The target was a DUF6948 domain-containing protein from Pseudomonadota, possibly just one domain of the full protein. Its site combined strands, loops and a helix, with aromatic side chains lying among several basic ones.

Target sequence: MDANQLAQVIVALTGAQNAQPGVAGSMIGKYAIIRSRNEGINAGEIAAADETGVVLKNARRIWYHRPADKSESWYEGVANHGLSDDSKVSGAVSQKAIIEGYSVTICTDVARQSIEAAVAHAQS

The starting design, a 69-residue minibinder: PPPIEPEHLDSFIPEDLAQYALYFGGREAAAIAISALRRLGELQRAEGADDRYMRRVDRAIRKIRRRFQ

All structures and binding outcomes here were computed, not measured. The binder's N-terminal loop and first two helices met the target around Arg35, Arg61, Trp63, Tyr64 and Trp74, while its third and fourth helices reached target Arg37 and Asn38. Each round mutated the parent, meaning the best design so far.

Round 1 tried D10A/Q19F/A49R, and predicted binding went down sharply. Ala10 gave up the salt bridge to target Arg35, and Phe19 replaced hydrogen bonds to target Arg61 and the His121 backbone with packing. Arg49 made new hydrogen bonds but brought positive charge close to target Arg37, which lost its contacts with binder Gln44, Glu47 and Tyr53. Both charge changes plausibly hurt on this basic surface.

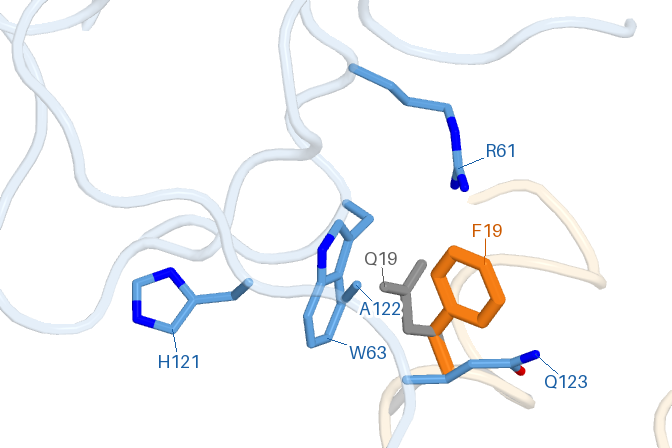
Q19F beside target Arg61, Trp63, His121 and Gln123, with the old side chain gray, the new one orange and target residues blue. Here and below, any dashes link polar atoms that lie close in one sampled model; the text counts only contacts that most of the models share.

When the binder took on S11D/Y23E/Q44M in round 2, its modelled engagement was badly impaired. Asp11 gained a salt bridge to target Arg35, but Glu23 lost the tyrosine's contact with target Lys88, and Met44 could not hydrogen-bond to target Arg37. The added charge pair evidently did not compensate.

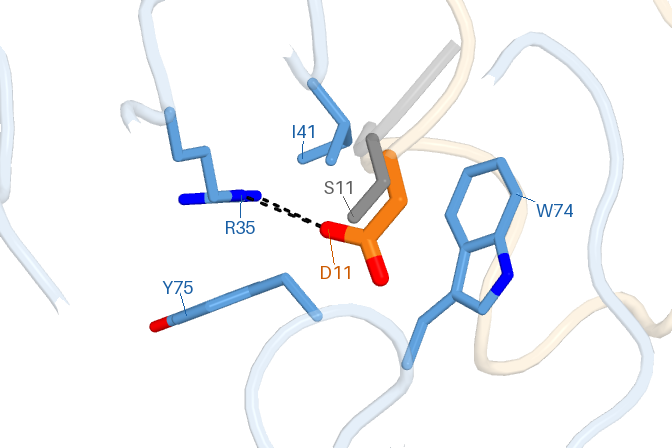
S11D with target Arg35, Ile41, Trp74 and Tyr75.

For Q44I/R56F in round 3, the binding outlook was likely negative. Gln44 and Arg56 had hydrogen-bonded to target Arg37 and Asn38 respectively, whereas their hydrophobic replacements only grazed those residues. Although binder Glu47 traded its backbone hydrogen bond for a salt bridge to target Arg37, this loop seemed to prefer the polar partners.

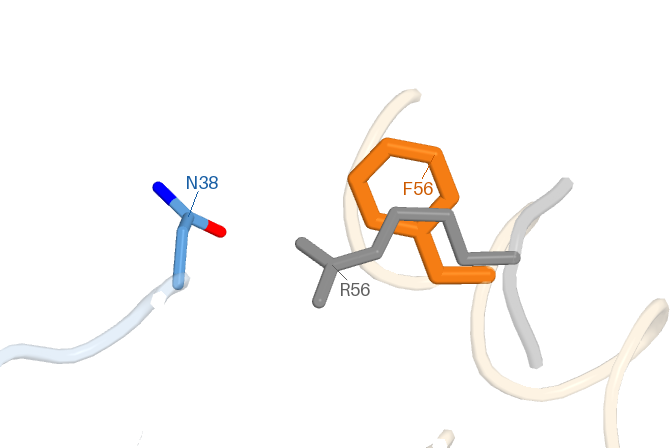
R56F next to target Asn38.

Round 4 brought P2K/P3H/Q19E, and predicted affinity fell far below the parent's. The prolines had rested against target Tyr64, with Pro3 also making a backbone hydrogen bond to it. Lys2 made no lasting contact and His3 only faint ones, perhaps because the tail lost its rigidity. Glu19 exchanged the hydrogen bonds to target Arg61 and His121 for bonds to target Ser124.

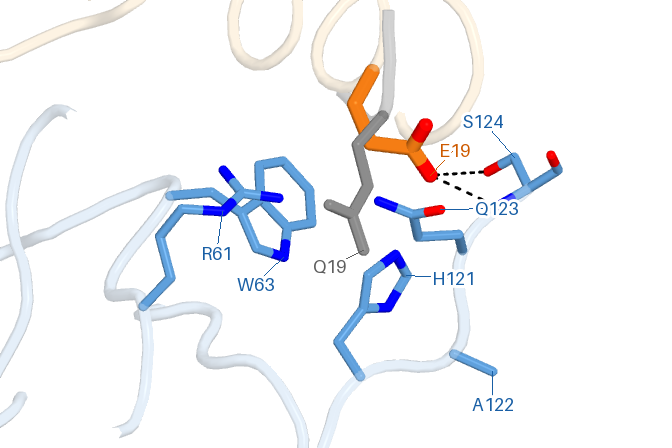
Q19E among target Arg61, Trp63, His121, Gln123 and Ser124.

With D16E/A49K in round 5, predicted binding dropped steeply, and the binder could not be placed reliably. In the parent, Asp16 paired with target Arg61 while lying against Trp63. The longer glutamate may have fitted poorly, or Lys49 may have been repelled by target Arg37, which Ala49 had touched.

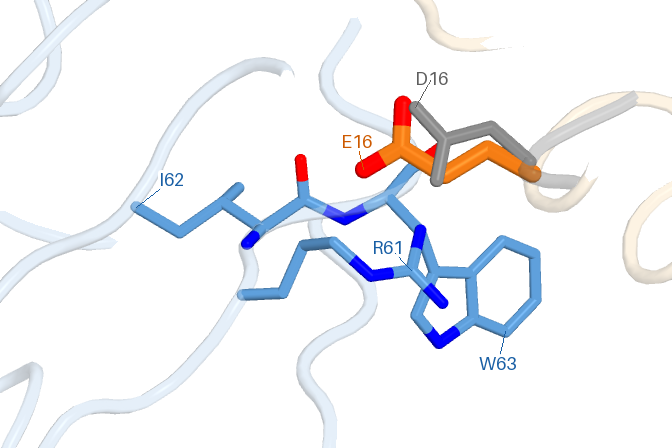
D16E, overlaid on the parent's pose, with target Arg61, Ile62 and Trp63.

Introducing Y20L/E47D in round 6 greatly weakened the expected engagement. Leu20 kept the contact with target Tyr64 and added Trp63, while Asp47 gained a salt bridge to target Arg37. However, binder Pro2 left target Tyr64 and Gln19 lost its hydrogen bond to target Arg61. The contacts did not clearly explain so large a fall.

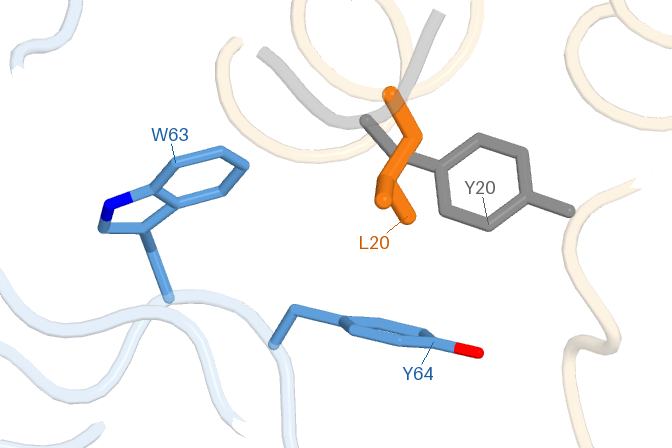
Y20L against target Trp63 and Tyr64.

The forecast for L22K/Y23L/Y53R in round 7 was unfavorable. Lys22 swapped packing with target Gln123 for a hydrogen bond to Ser124, and Leu23 still reached target Trp63 and Lys88. Arg53 hydrogen-bonded to target Asn38 but crowded Arg37 with like charge, and binder Gln44 and Glu47 lost their bonds to that arginine. As in round 1, repulsion was a plausible contributor.

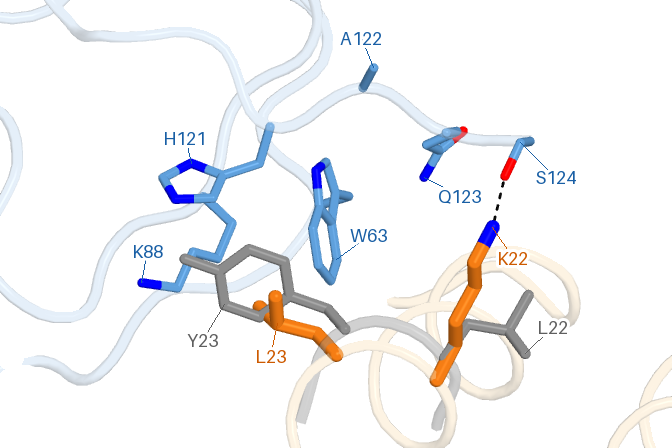
Y23L/L22K with target Trp63, Lys88, Gln123 and Ser124.

Round 8 tested I13N/L22P/R67I, which left predicted affinity much lower and the binding position uncertain. Ile13 had nestled against target Glu39 and Arg61, Leu22 had met target Gln123, and Arg67 had only brushed target Ser124. Asparagine offered less nonpolar surface, and proline could have distorted the second helix.

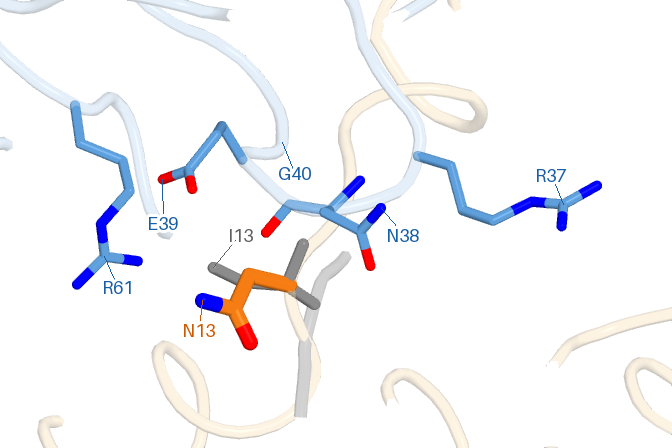
I13N, superimposed on the parent's pose, near target Glu39, Gly40 and Arg61.

On F12L/R56S in round 9, computed binding declined. Phe12 had contacted target Tyr64 and Trp74, but Leu12 reached only Trp63, suggesting that the ring spanned this aromatic patch better. Ser56, much shorter than arginine, lost the hydrogen bonds to target Asn38.

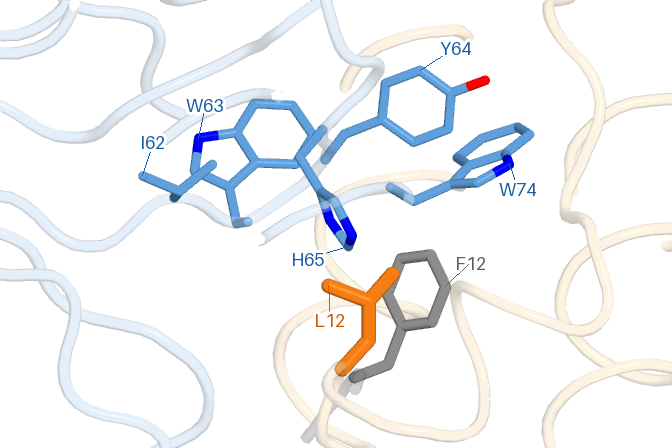
F12L among target Trp63, Tyr64 and Trp74.

Once the binder carried E5L/F24V/R56N in round 10, its predicted engagement suffered heavily. Position 5 made no stable contact before or after. Val24 lost the phenylalanine's contact with target Lys88, and Asn56 scarcely reached target Asn38, suggesting that polarity there was insufficient without arginine's length.

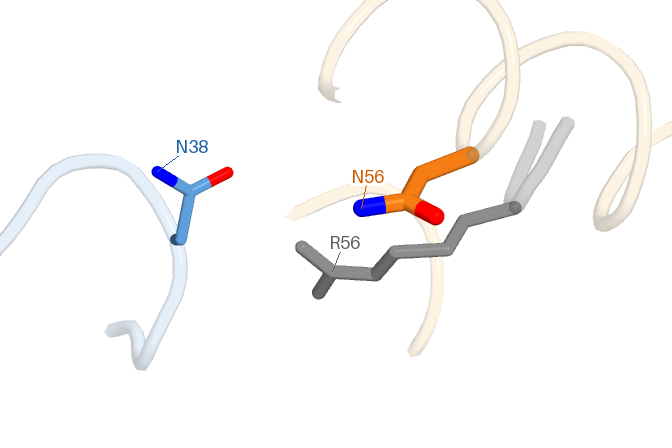
R56N opposite target Asn38.

For S11Y/Q19M/F24Y in round 11, the binding outlook was likely positive, and this variant became the parent. Ser11 had touched target Ile41 and Trp74, whereas Tyr11 lay against Arg35, Trp74 and Tyr75, a setting suited to an aromatic ring. Met19 shed the glutamine's hydrogen bonds but stayed against target Trp63 and met Gln123. Tyr24 only skimmed target Tyr64 and Lys88, while binder Tyr23 added a contact with target His121. Better packing probably helped, though no single mutation could be credited.

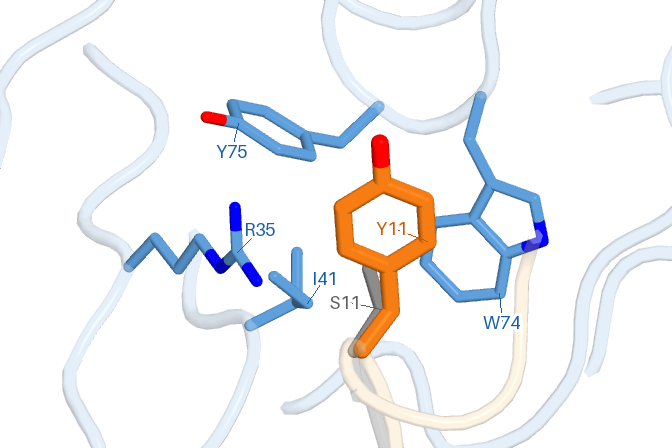
S11Y beside target Arg35, Ile41, Trp74 and Tyr75.

Round 12 applied P3Y/Y20A/Y23F. Predicted affinity was far lower than the new parent's, and no dependable complex emerged. The mutations removed the proline and the ring that had both met target Tyr64, along with the hydroxyl of Tyr23, a residue that had contacted target Trp63, Lys88 and His121. Any of these losses could have mattered.

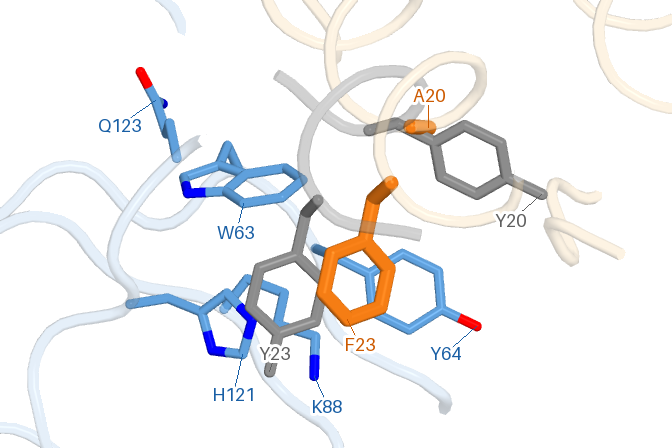
Y23F/Y20A with target Trp63, Tyr64, Lys88 and His121.

With Y11I/D16W in round 13, predicted binding plunged and the binder's placement was unresolved. Ile11 lacked the ring that had met target Arg35, Trp74 and Tyr75. Trp16 put a bulky, neutral group where a small acid had paired with target Arg61, probably a poor match in both size and charge.

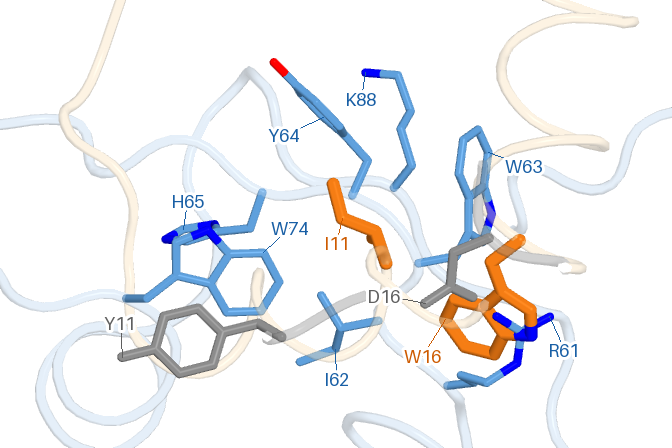
Y11I/D16W, laid over the parent's pose, with target Arg61, Trp63, Tyr64 and Trp74.

Giving the binder F12I/D16T/L22F in round 14 severely impaired its expected engagement, again without a trustworthy structure. Ile12 removed the ring beside target Tyr64 and Trp74, Thr16 could not form the salt bridge to target Arg61, and Phe22 enlarged the side chain near target Gln123. The first two changes seemed the likelier causes.

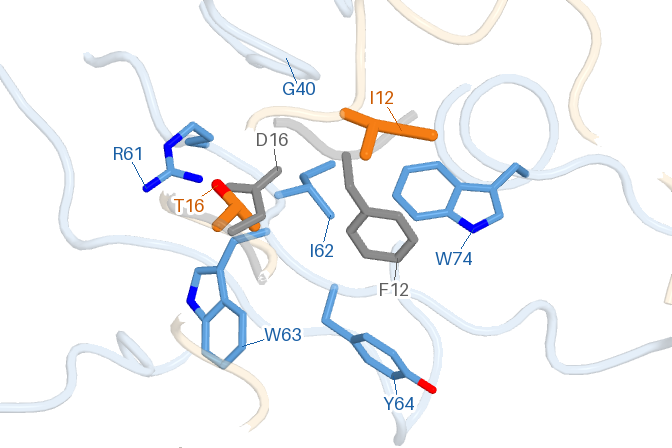
F12I/D16T, overlaid on the parent's pose, with target Arg61, Trp63, Tyr64 and Trp74.

The binding forecast for I13F/Y24F in round 15 was strongly negative, with no well-defined complex. Phe24 merely restored the starting residue at a position of faint contact. Suspicion therefore fell on Phe13, which may have been too large for the space beside target Glu39 and Arg61.

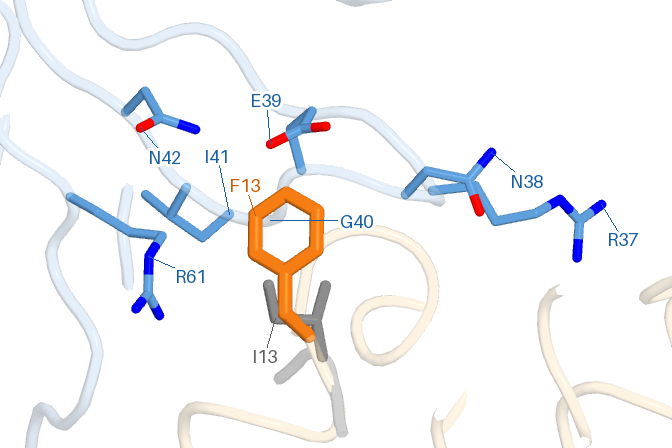
I13F, superimposed on the parent's pose, near target Glu39, Gly40, Ile41 and Arg61.

Round 16 made M19L/E47Q, which raised predicted affinity, and both mutations were carried forward. Leu19 kept the contact with target Trp63 and let go of Gln123. Gln47 preserved the backbone hydrogen bond to target Arg37, which needed no acidic side chain. The contacts did not account for the gain, though leucine's lower flexibility may have helped.

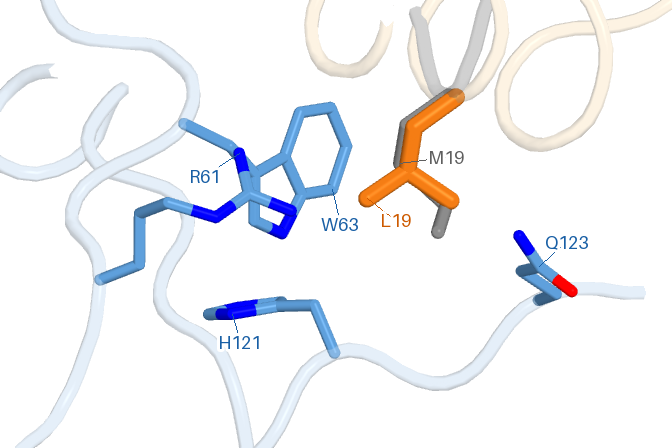
M19L with target Arg61, Trp63, His121 and Gln123.

Under D10S/I13V/Y23L in round 17, modelled binding went down steeply. Ser10 still hydrogen-bonded to target Arg35 but lost the salt bridge and the backbone hydrogen bond. Val13 kept target Glu39 but no longer reached Arg61, and Leu23 lost target His121. These modest losses probably added up.

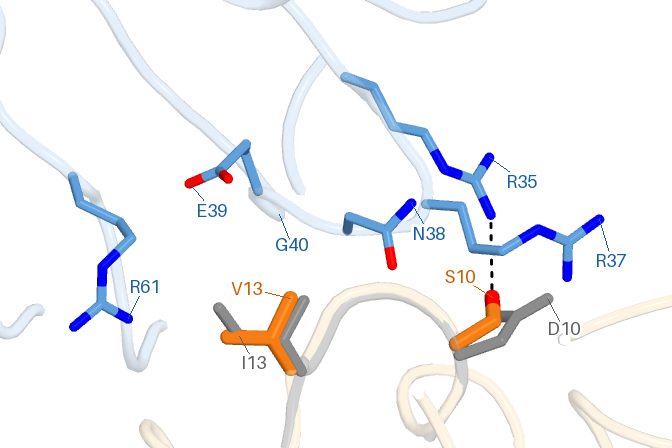
I13V/D10S with target Arg35, Glu39 and Arg61.

When the binder took on Y11A/Y23V in round 18, its predicted engagement was impaired. Ala11 touched target Ile41 and Trp74, as the original serine had, giving up Arg35 and Tyr75. Val23 retained target Trp63 but lost Lys88 and His121. Both tyrosines had apparently bridged residues that small side chains could not span.

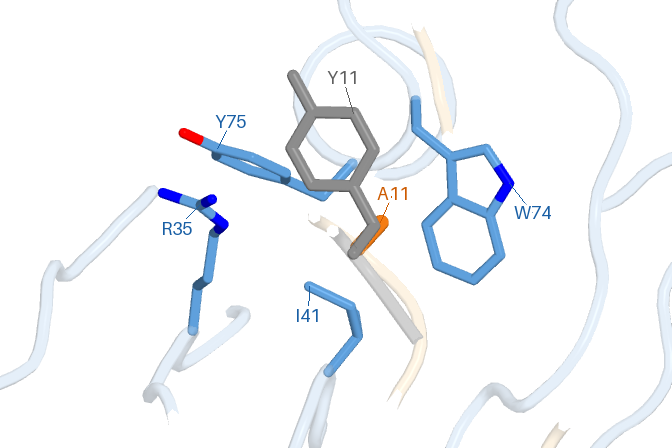
Y11A beside target Arg35, Ile41, Trp74 and Tyr75.

The best design overall came from round 16 and differed from the start by S11Y/Q19L/F24Y/E47Q. It was predicted to bind far better than the starting design, with a confidently modelled interface.

Final sequence: PPPIEPEHLDYFIPEDLALYALYYGGREAAAIAISALRRLGELQRAQGADDRYMRRVDRAIRKIRRRFQ

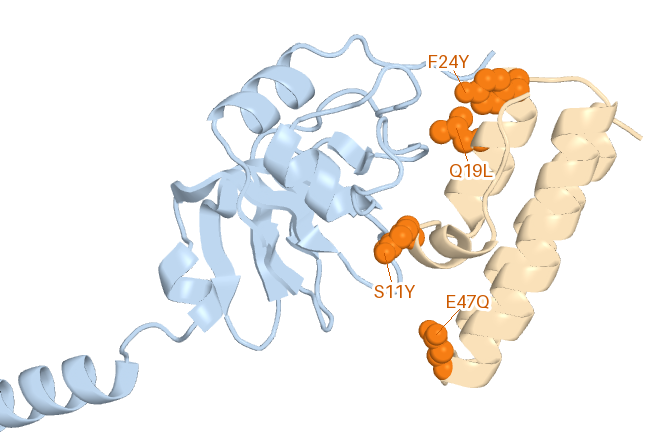
The final complex, with the target pale blue, the binder pale orange and the side chains changed from the start as orange spheres.

Because every round combined mutations, each positional preference remained an inference. The predictions favored an aromatic core, with binder Tyr11 against target Arg35, Trp74 and Tyr75, Phe12 against target Trp63, Tyr64 and Trp74, Tyr20 against target Tyr64, and Tyr23 across target Trp63, Lys88 and His121. Binder position 19 did best with leucine or methionine beside target Trp63, and position 13 with isoleucine, rather than anything smaller, larger or polar.

Around that core, the predictions favored aspartates at binder positions 10 and 16, paired with target Arg35 and Arg61, and the prolines at 2 and 3 against target Tyr64. Binder Gln44, Tyr53 and the backbone of Gln47 held target Arg37, while the long, polar Arg56 reached target Asn38. They weighed against adding positive charge near target Arg37, replacing the core rings with aliphatic side chains, altering Asp16 even to glutamate, and trading established contacts for new salt bridges.